Client: The target is a bacterial gliding motility-associated C-terminal domain-containing protein.

Target sequence: MLICRIPEGISPNNDGFNDTFELKGYDVKSLKIYNRYGKLVYSSTNYADNWDGRSNNGDKLPVGTYYYHMIYNENAVKTGWVYVNY

Starting nanobody: QVQLQESGGGLVQAGGSLRLSCAASGNIDNIIATGWYRQAPGKERELVASIYDDGDTYYADSVKGRFTISRDNAKNTVYLQMNSLKPEDTAVYYCAATRFQRGGLTTRDPNGYNYWGQGTQVTVSS

Here is the predicted structure of the unmutated complex.
Amino acid sequence: MLICRIPEGISPNNDGFNDTFELKGYDVKSLKIYNRYGKLVYSSTNYADNWDGRSNNGDKLPVGTYYYHMIYNENAVKTGWVYVNY
Amino acid sequence: QVQLQESGGGLVQAGGSLRLSCAASGNIDNIIATGWYRQAPGKERELVASIYDDGDTYYADSVKGRFTISRDNAKNTVYLQMNSLKPEDTAVYYCAATRFQRGGLTTRDPNGYNYWGQGTQVTVSS
């Protein structure tokens, strides 16, 4: 199978493992991350696999579940969740 | 429940313009993304443009510079302005939306949209 599994969690503690939300195999053109209340906390165009659980202002987000909406591979859209725990 | 109603399709000569409208009704709080898809005969449905709740937009490469997506929050309506139309733009155009609901994003659609309109035909003659 060539299907890449989207990670269900990140642990951005600089140990070299799961420090960023890596979407290998997806050419992500737009990534939006929402908190559990539906508020946008992170947005990126031409996403570079580098979201480390911080808002765009650099503030560390609380531990918990976040929700993504992404446009990838030109015309595909996917939603899901990702857990952030440091 | 969200209902989406498209309008503004029709027959137009190449080089012409049309504006599509997508009016949303029902439980429309927390719509985070609205997009236009199109499907030509014998082809797969393709994303044309999207607009997010923060105002960011996305355009497929085939329509960049010719199509503009916009939103009127007072009317709960998303527009697709289509300029410089070509025969290959001929398709049924569908409006789609994703709503953030209690407990997360609800999606049963592989393309990440919860709600779809019934479509409006756009035909561009040469």

How does it sit?

Consultant: Numbering each chain sequentially, CDR1 rests on target Tyr34 and His69. CDR2 surrounds target Lys32 and reaches Ile71, while CDR3 covers the target's Arg36 to Gly38 loop, Tyr67, Val77 and Thr79. All structures and binding effects here are computed predictions, not measurements.

Client: I'll name binder residues first, then their target partners. In CDR2, Asp53 hydrogen-bonds to Tyr34, and Tyr58 lies against Lys29 and Ile71, bonding to Glu74's backbone. What is the net effect of D53P+Y58R?

Consultant: A large predicted loss in binding, with no reliable pose. Proline may distort the loop, or arginine may suit Ile71 poorly. The starting design remains the reference, our best so far.

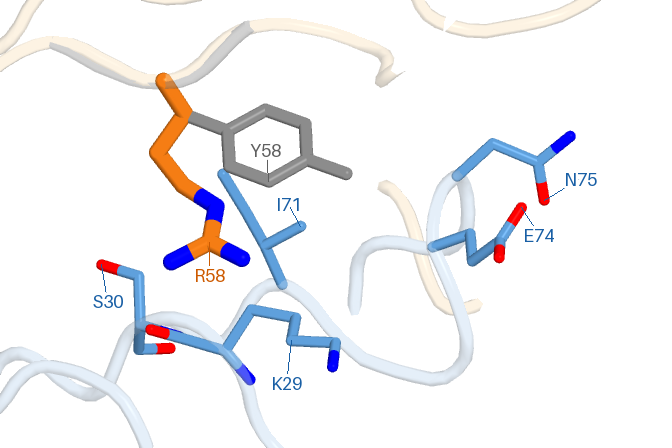
Y58R overlaid on the earlier pose near target Lys29, Ile71 and Glu74, with old side chains gray, new ones orange and target residues blue. The close-ups each come from a single predicted structure, whose polar contacts are dashed; the text counts only contacts that most of the models share.

Client: Asp54 and Asp56 form salt bridges with Lys32, and Asp54 touches Leu40. Is D54E+D56A likely to be stickier?

Consultant: No, it is predicted to be far less sticky, and its placement is uncertain. Lengthening one acid and removing the other probably spoils the charge pairing.

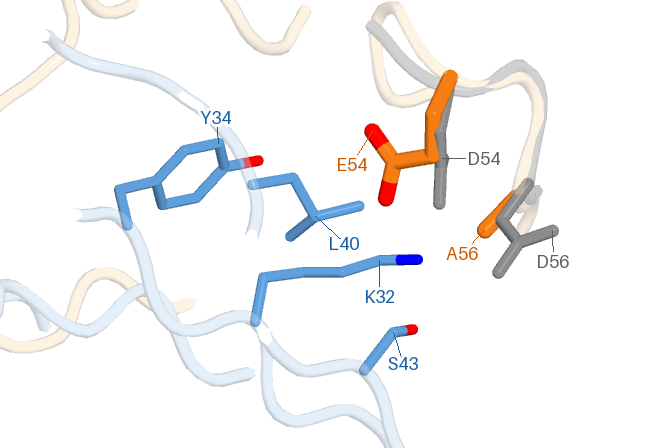
D54E+D56A overlaid on the earlier pose near target Lys32 and Leu40.

Client: Does Y58F+N111D favour binding? It removes Tyr58's hydroxyl and alters CDR3's Asn111, which grazes Val77.

Consultant: It favours predicted binding and becomes the reference. Phe58 keeps Lys29 and Ile71 without the hydrogen bond, and Asp111 still grazes Val77. Binder Asp61 also moves away from target Glu74, perhaps easing repulsion. Neither substitution can take sole credit.

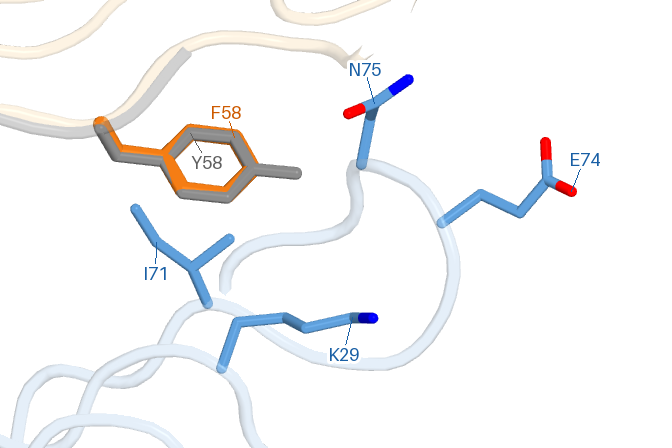
Y58F beside target Lys29, Ile71 and Glu74.

Client: CDR1's Ala33 touches His69, and CDR3's Phe100 covers Arg36, Tyr37, Gly38 and Tyr67. What does A33N+F100M do to affinity?

Consultant: It raises predicted affinity, so both carry forward. Asn33 keeps His69, Met100 keeps Gly38 and Tyr67, and the binder's framework Leu47 gains a backbone hydrogen bond to target Asn75. Flexible methionine may let the binder settle better.

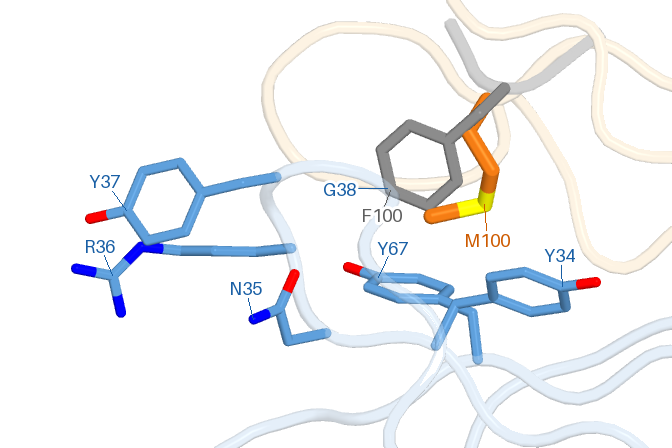
F100M beside target Arg36, Tyr37, Gly38 and Tyr67.

Client: Does I32P+D54T+R102N hurt or help? Ile32 contacts Tyr34 and His69, Asp54 pairs with Lys32, and CDR3's Arg102 brushes Arg36.

Consultant: It hurts predicted binding. Pro32 loses His69, Thr54 keeps Leu40 but no salt bridge, and Asn102 stays peripheral. Those losses probably outweigh new framework contacts.

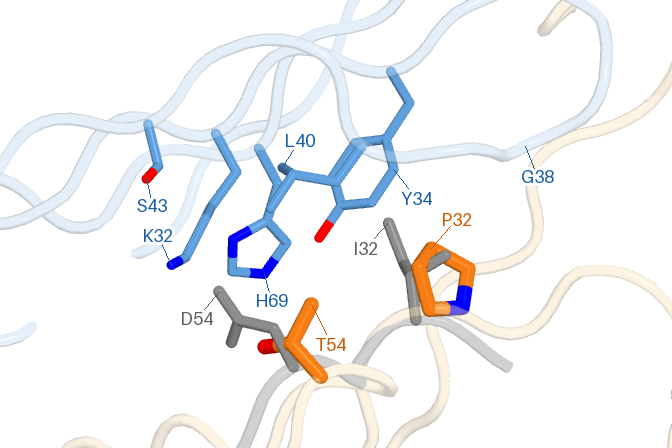
I32P+D54T near target Lys32, Tyr34, Leu40 and His69.

Client: Asp56 pairs with Lys32, and Asp111 skims Val77. What is expected of D56G+D111V?

Consultant: Greatly diminished predicted binding. Gly56 makes no lasting contact, Val111 only brushes Tyr67, and binder Tyr113 leaves target Val77. The missing salt bridge is a likely contributor.

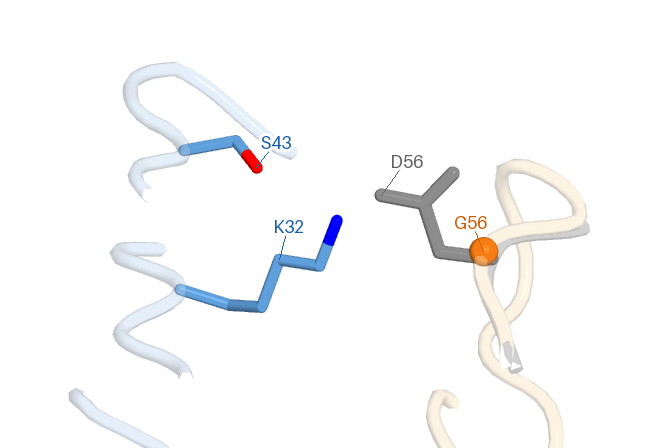
D56G near target Lys32 and Ser43.

Client: CDR2's Tyr52 spans Lys32, His69 and Ile71, hydrogen-bonding to His69. CDR3's Gly103 bonds to Tyr67 through its backbone. What is the net effect of Y52H+G103N?

Consultant: A large predicted loss. His52 keeps Lys32 and the His69 bond but misses Ile71, and Asn103 disengages. The smaller ring may cover too little, and the loop may need glycine's flexibility.

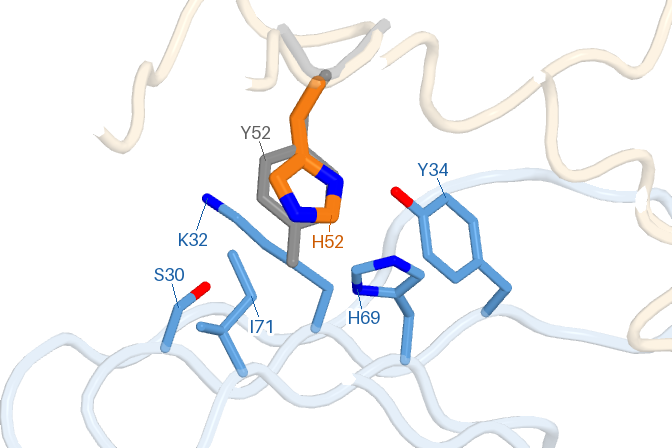
Y52H beside target Lys32, His69 and Ile71.

Client: Is G103S+G112Q stickier? Besides Gly103 at Tyr67, it changes CDR3's Gly112, which skims His69 and Val77 to Thr79.

Consultant: No, it is predicted to be much less sticky, with no dependable pose. Either position may lack room for a side chain.

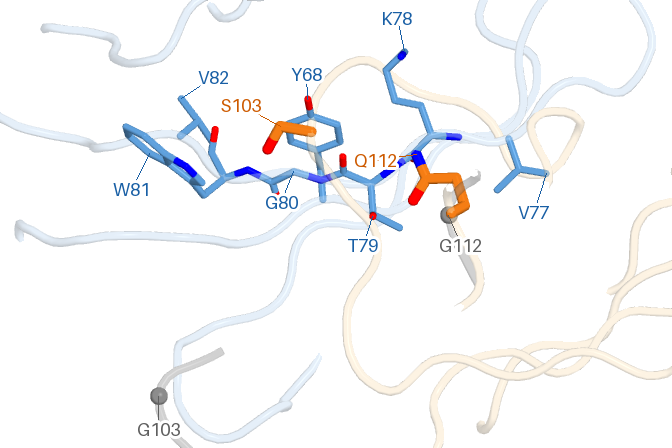
G103S+G112Q overlaid on the earlier pose near target Val77 to Val82.

Client: CDR2's Ser50 grazes Ile71, Phe58 contacts Ile71 and Asn75, and CDR3's Thr98 rests on His69. Does S50Q+F58W+T98N favour binding?

Consultant: It strongly disfavours predicted binding. Gln50 hydrogen-bonds to His69 and Trp58 keeps both partners, but Asn98 hardly reaches His69 and binder Tyr52 loses target Ile71. New polar contacts apparently cannot replace snug packing.

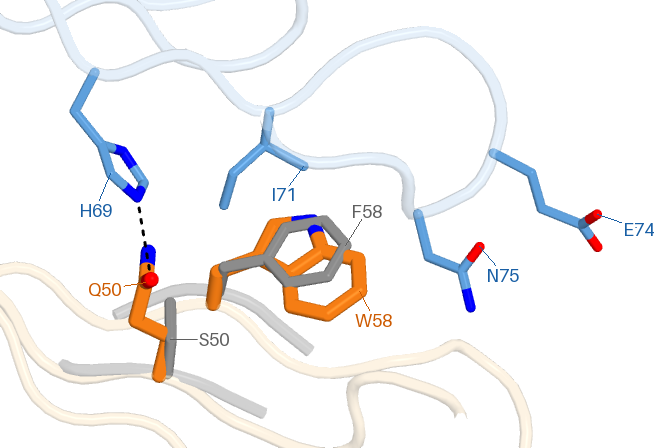
S50Q+F58W near target His69, Ile71 and Asn75.

Client: Asp54 pairs with Lys32. In CDR3, Leu105 lies on Tyr67 and Thr79, and Asp109 grazes Thr79. What does D54A+L105Y+D109P do to affinity?

Consultant: It sharply lowers predicted affinity. Ala54 loses the salt bridge and Tyr105 disengages, while Pro109 meets Tyr67 and Trp81. The rearranged loop seemingly cannot compensate.

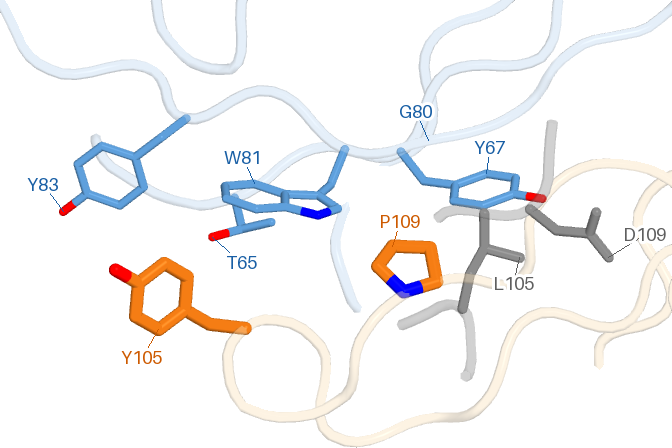
L105Y+D109P near target Tyr67 and Trp81, with the old binder overlaid on the new pose.

Client: Ile32 and Asp53 both contact Tyr34, and Ile32 also His69. Does I32L+D53R hurt or help?

Consultant: It hurts predicted binding badly. Leu32 trades His69 for Gly38, and Arg53 leaves Tyr34 to bond with Gly38's backbone. The original shapes probably fit this patch better.

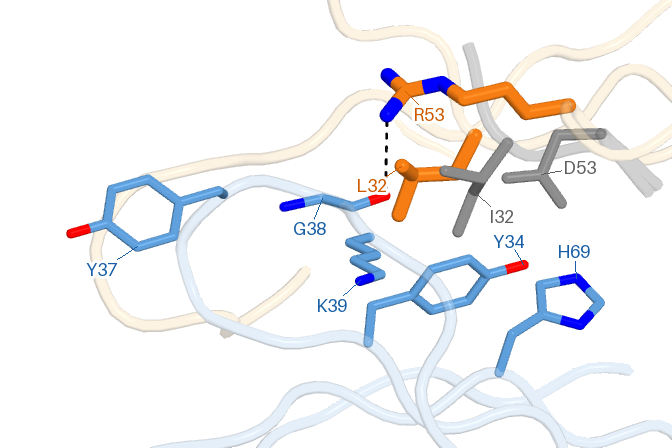
I32L+D53R near target Tyr34, Gly38 and His69.

Client: In CDR3, Gly104 brushes Tyr67, Asp111 brushes Val77, and Tyr113 rests on Val77. What is expected of G104P+D111N+Y113F?

Consultant: Diminished predicted binding. Asn111 gains a backbone bond to Thr79, but Pro104 and Phe113 make no stable contact. Proline's stiffness or the missing hydroxyl could shift the loop.

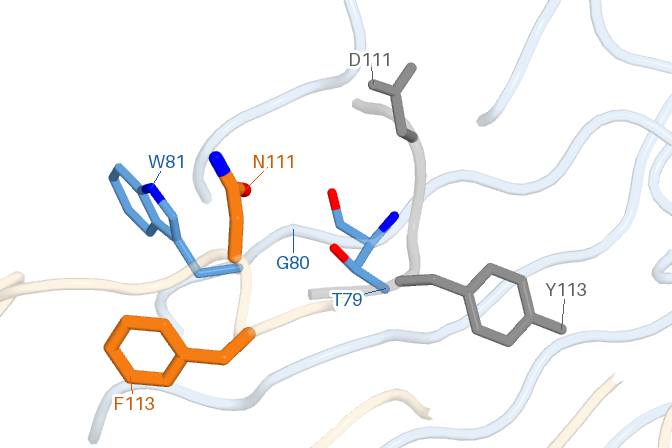
D111N+Y113F near target Thr79 and Trp81, with the old binder overlaid on the new pose.

Client: What is the net effect of Y52G+L105F, replacing the ring over Lys32, His69 and Ile71 and the leucine on Tyr67 and Thr79?

Consultant: A predicted loss. Gly52 loses its partners and Phe105 only skims Tyr67, so less packing is the likely cause. The contacts don't explain why this is milder than Y52H+G103N.

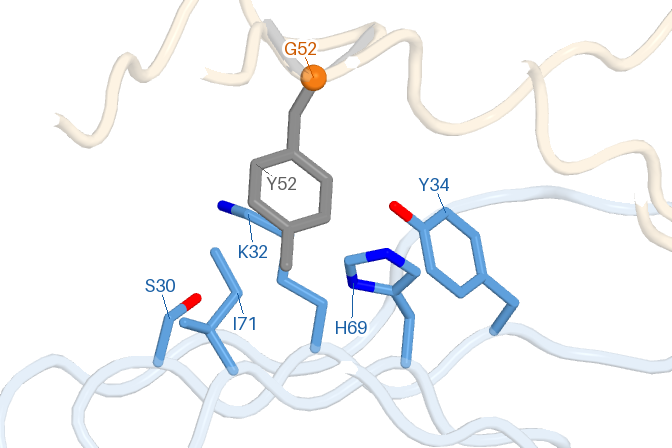
Y52G near target Lys32, His69 and Ile71.

Client: Thr98 sits on His69, with Asp111 near Val77 and Tyr113 against it. Is T98E+D111E+Y113F stickier?

Consultant: No, it is predicted to be far less sticky. Glu98 hydrogen-bonds to His69, but Glu111 and Phe113 are detached. Again, a bond to His69 seems a poor exchange for packing.

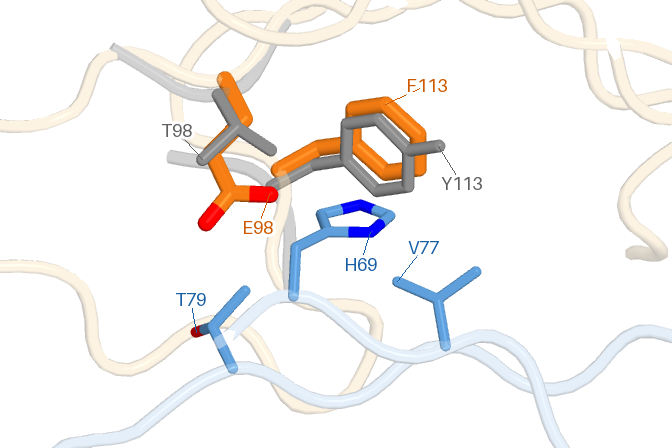
T98E+Y113F near target His69, Val77 and Thr79.

Client: Does D53L+D111F favour binding, with greasy residues replacing the acids at Tyr34 and near Val77?

Consultant: It disfavours predicted binding. Phe111 gains Tyr67, Tyr68 and Thr79, but Leu53 loses Tyr34 and binder Tyr113 loses target Val77. The added packing may merely displace existing contacts.

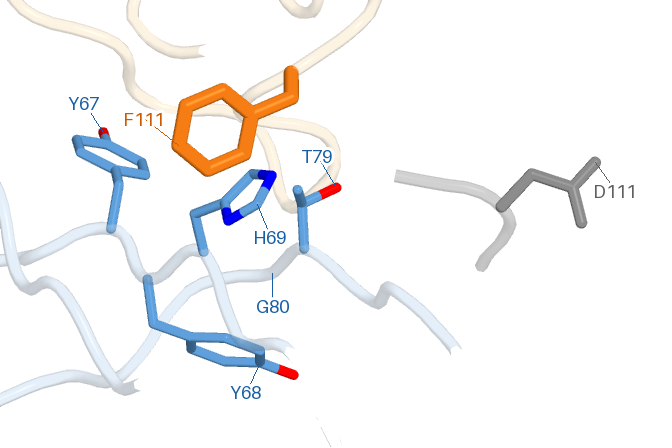
D111F near target Tyr67, Tyr68 and Thr79, with the old binder overlaid on the new pose.

Client: Asp56 pairs with Lys32, while CDR3's Arg108 pairs with Glu8 and touches Trp81. What does D56G+R108S do to affinity?

Consultant: It greatly lowers predicted affinity. Neither replacement holds the target, so the lost salt bridges probably matter. Every mutant lacking Asp56 has fared far worse, though each has another substitution too.

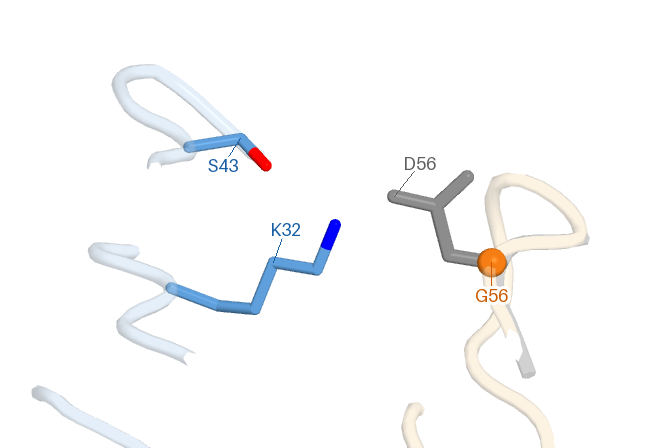
D56G near target Lys32 and Ser43.

Client: Asp53 bonds to Tyr34, and Gly103 to Tyr67. Does D53S+G103P hurt or help?

Consultant: It hurts predicted binding. Ser53 loses contact and Pro103 merely brushes Arg36. Serine is probably too short, and proline has no backbone NH to donate.

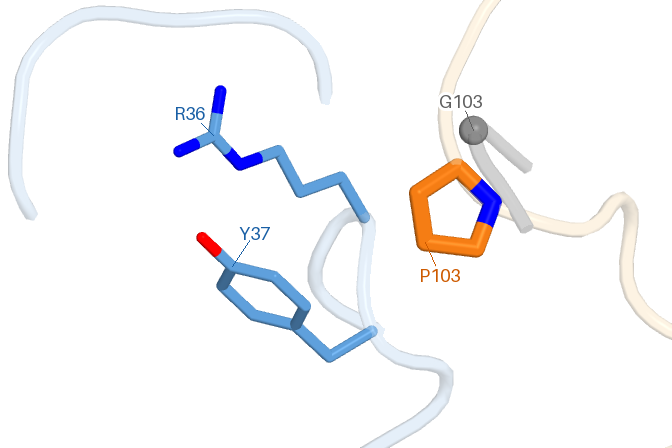
G103P near target Arg36 and Tyr37.

Client: What is expected of D54E+L105F+G112F? Asp54 meets Lys32, Leu105 meets Tyr67 and Thr79, and Gly112 skims the Val77 strand.

Consultant: Greatly diminished predicted binding, without a trustworthy pose. The rings may crowd CDR3, and glutamate may be too long despite retaining the charge.

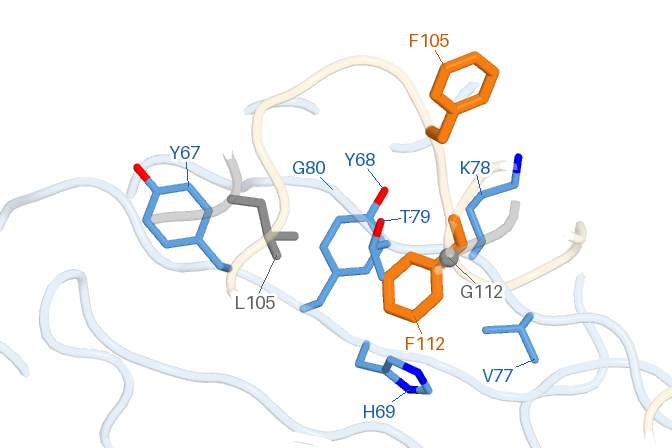
L105F+G112F overlaid on the earlier pose near target Tyr67, Val77 and Thr79.

Client: CDR1's Asn30 grazes Tyr37, while CDR3's Asp109 and Pro110 graze Thr79 and Val77. What is the net effect of N30R+D109P+P110R?

Consultant: A predicted gain, making this the reference. Arg30 and Pro109 still only graze their partners, and Arg110 has no persistent contact. Binder Met100 gains target Tyr34, perhaps through a reshaped loop, but the contacts explain little else.

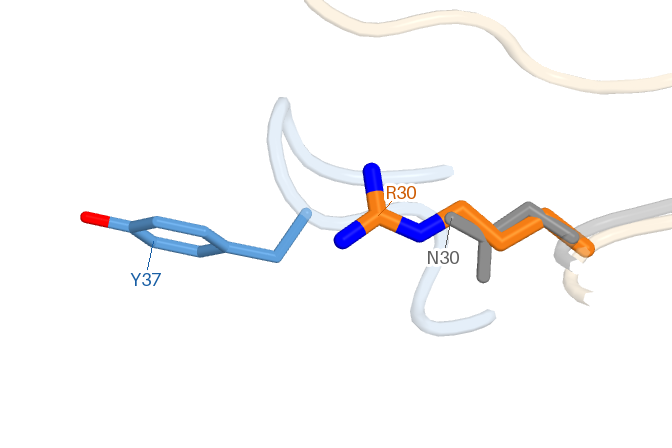
N30R beside target Tyr37.

Client: Which design is best overall?

Consultant: That one, combining N30R+A33N+Y58F+F100M+D109P+P110R+N111D. It is predicted to bind far better than the start, with moderate confidence in its interface.

Final sequence: QVQLQESGGGLVQAGGSLRLSCAASGNIDRIINTGWYRQAPGKERELVASIYDDGDTFYADSVKGRFTISRDNAKNTVYLQMNSLKPEDTAVYYCAATRMQRGGLTTRPRDGYNYWGQGTQVTVSS

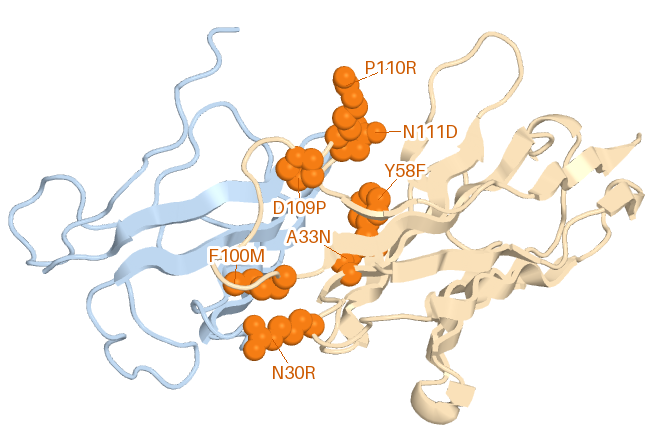
The final complex, with the target pale blue, the binder pale orange and side chains differing from the start as orange spheres.

Client: What does this target want from a binder?

Consultant: The predictions favour short acids at binder positions 54 and 56 for target Lys32, and Asp53 for target Tyr34. Around target His69 and Ile71, they favour packing from binder Ile32, Tyr52, Phe58 and compact Thr98. In CDR3, they favour flexible Met100 across target Tyr34 and Tyr67, Leu105 on target Thr79, and Tyr113 on target Val77.

Because substitutions come in groups, individual roles remain inferences. Still, the predictions argue against removing the CDR2 acids or binder Arg108, adding side chains at binder Gly103 or Gly112, putting rings at binder position 105, or trading packing for hydrogen bonds to target His69.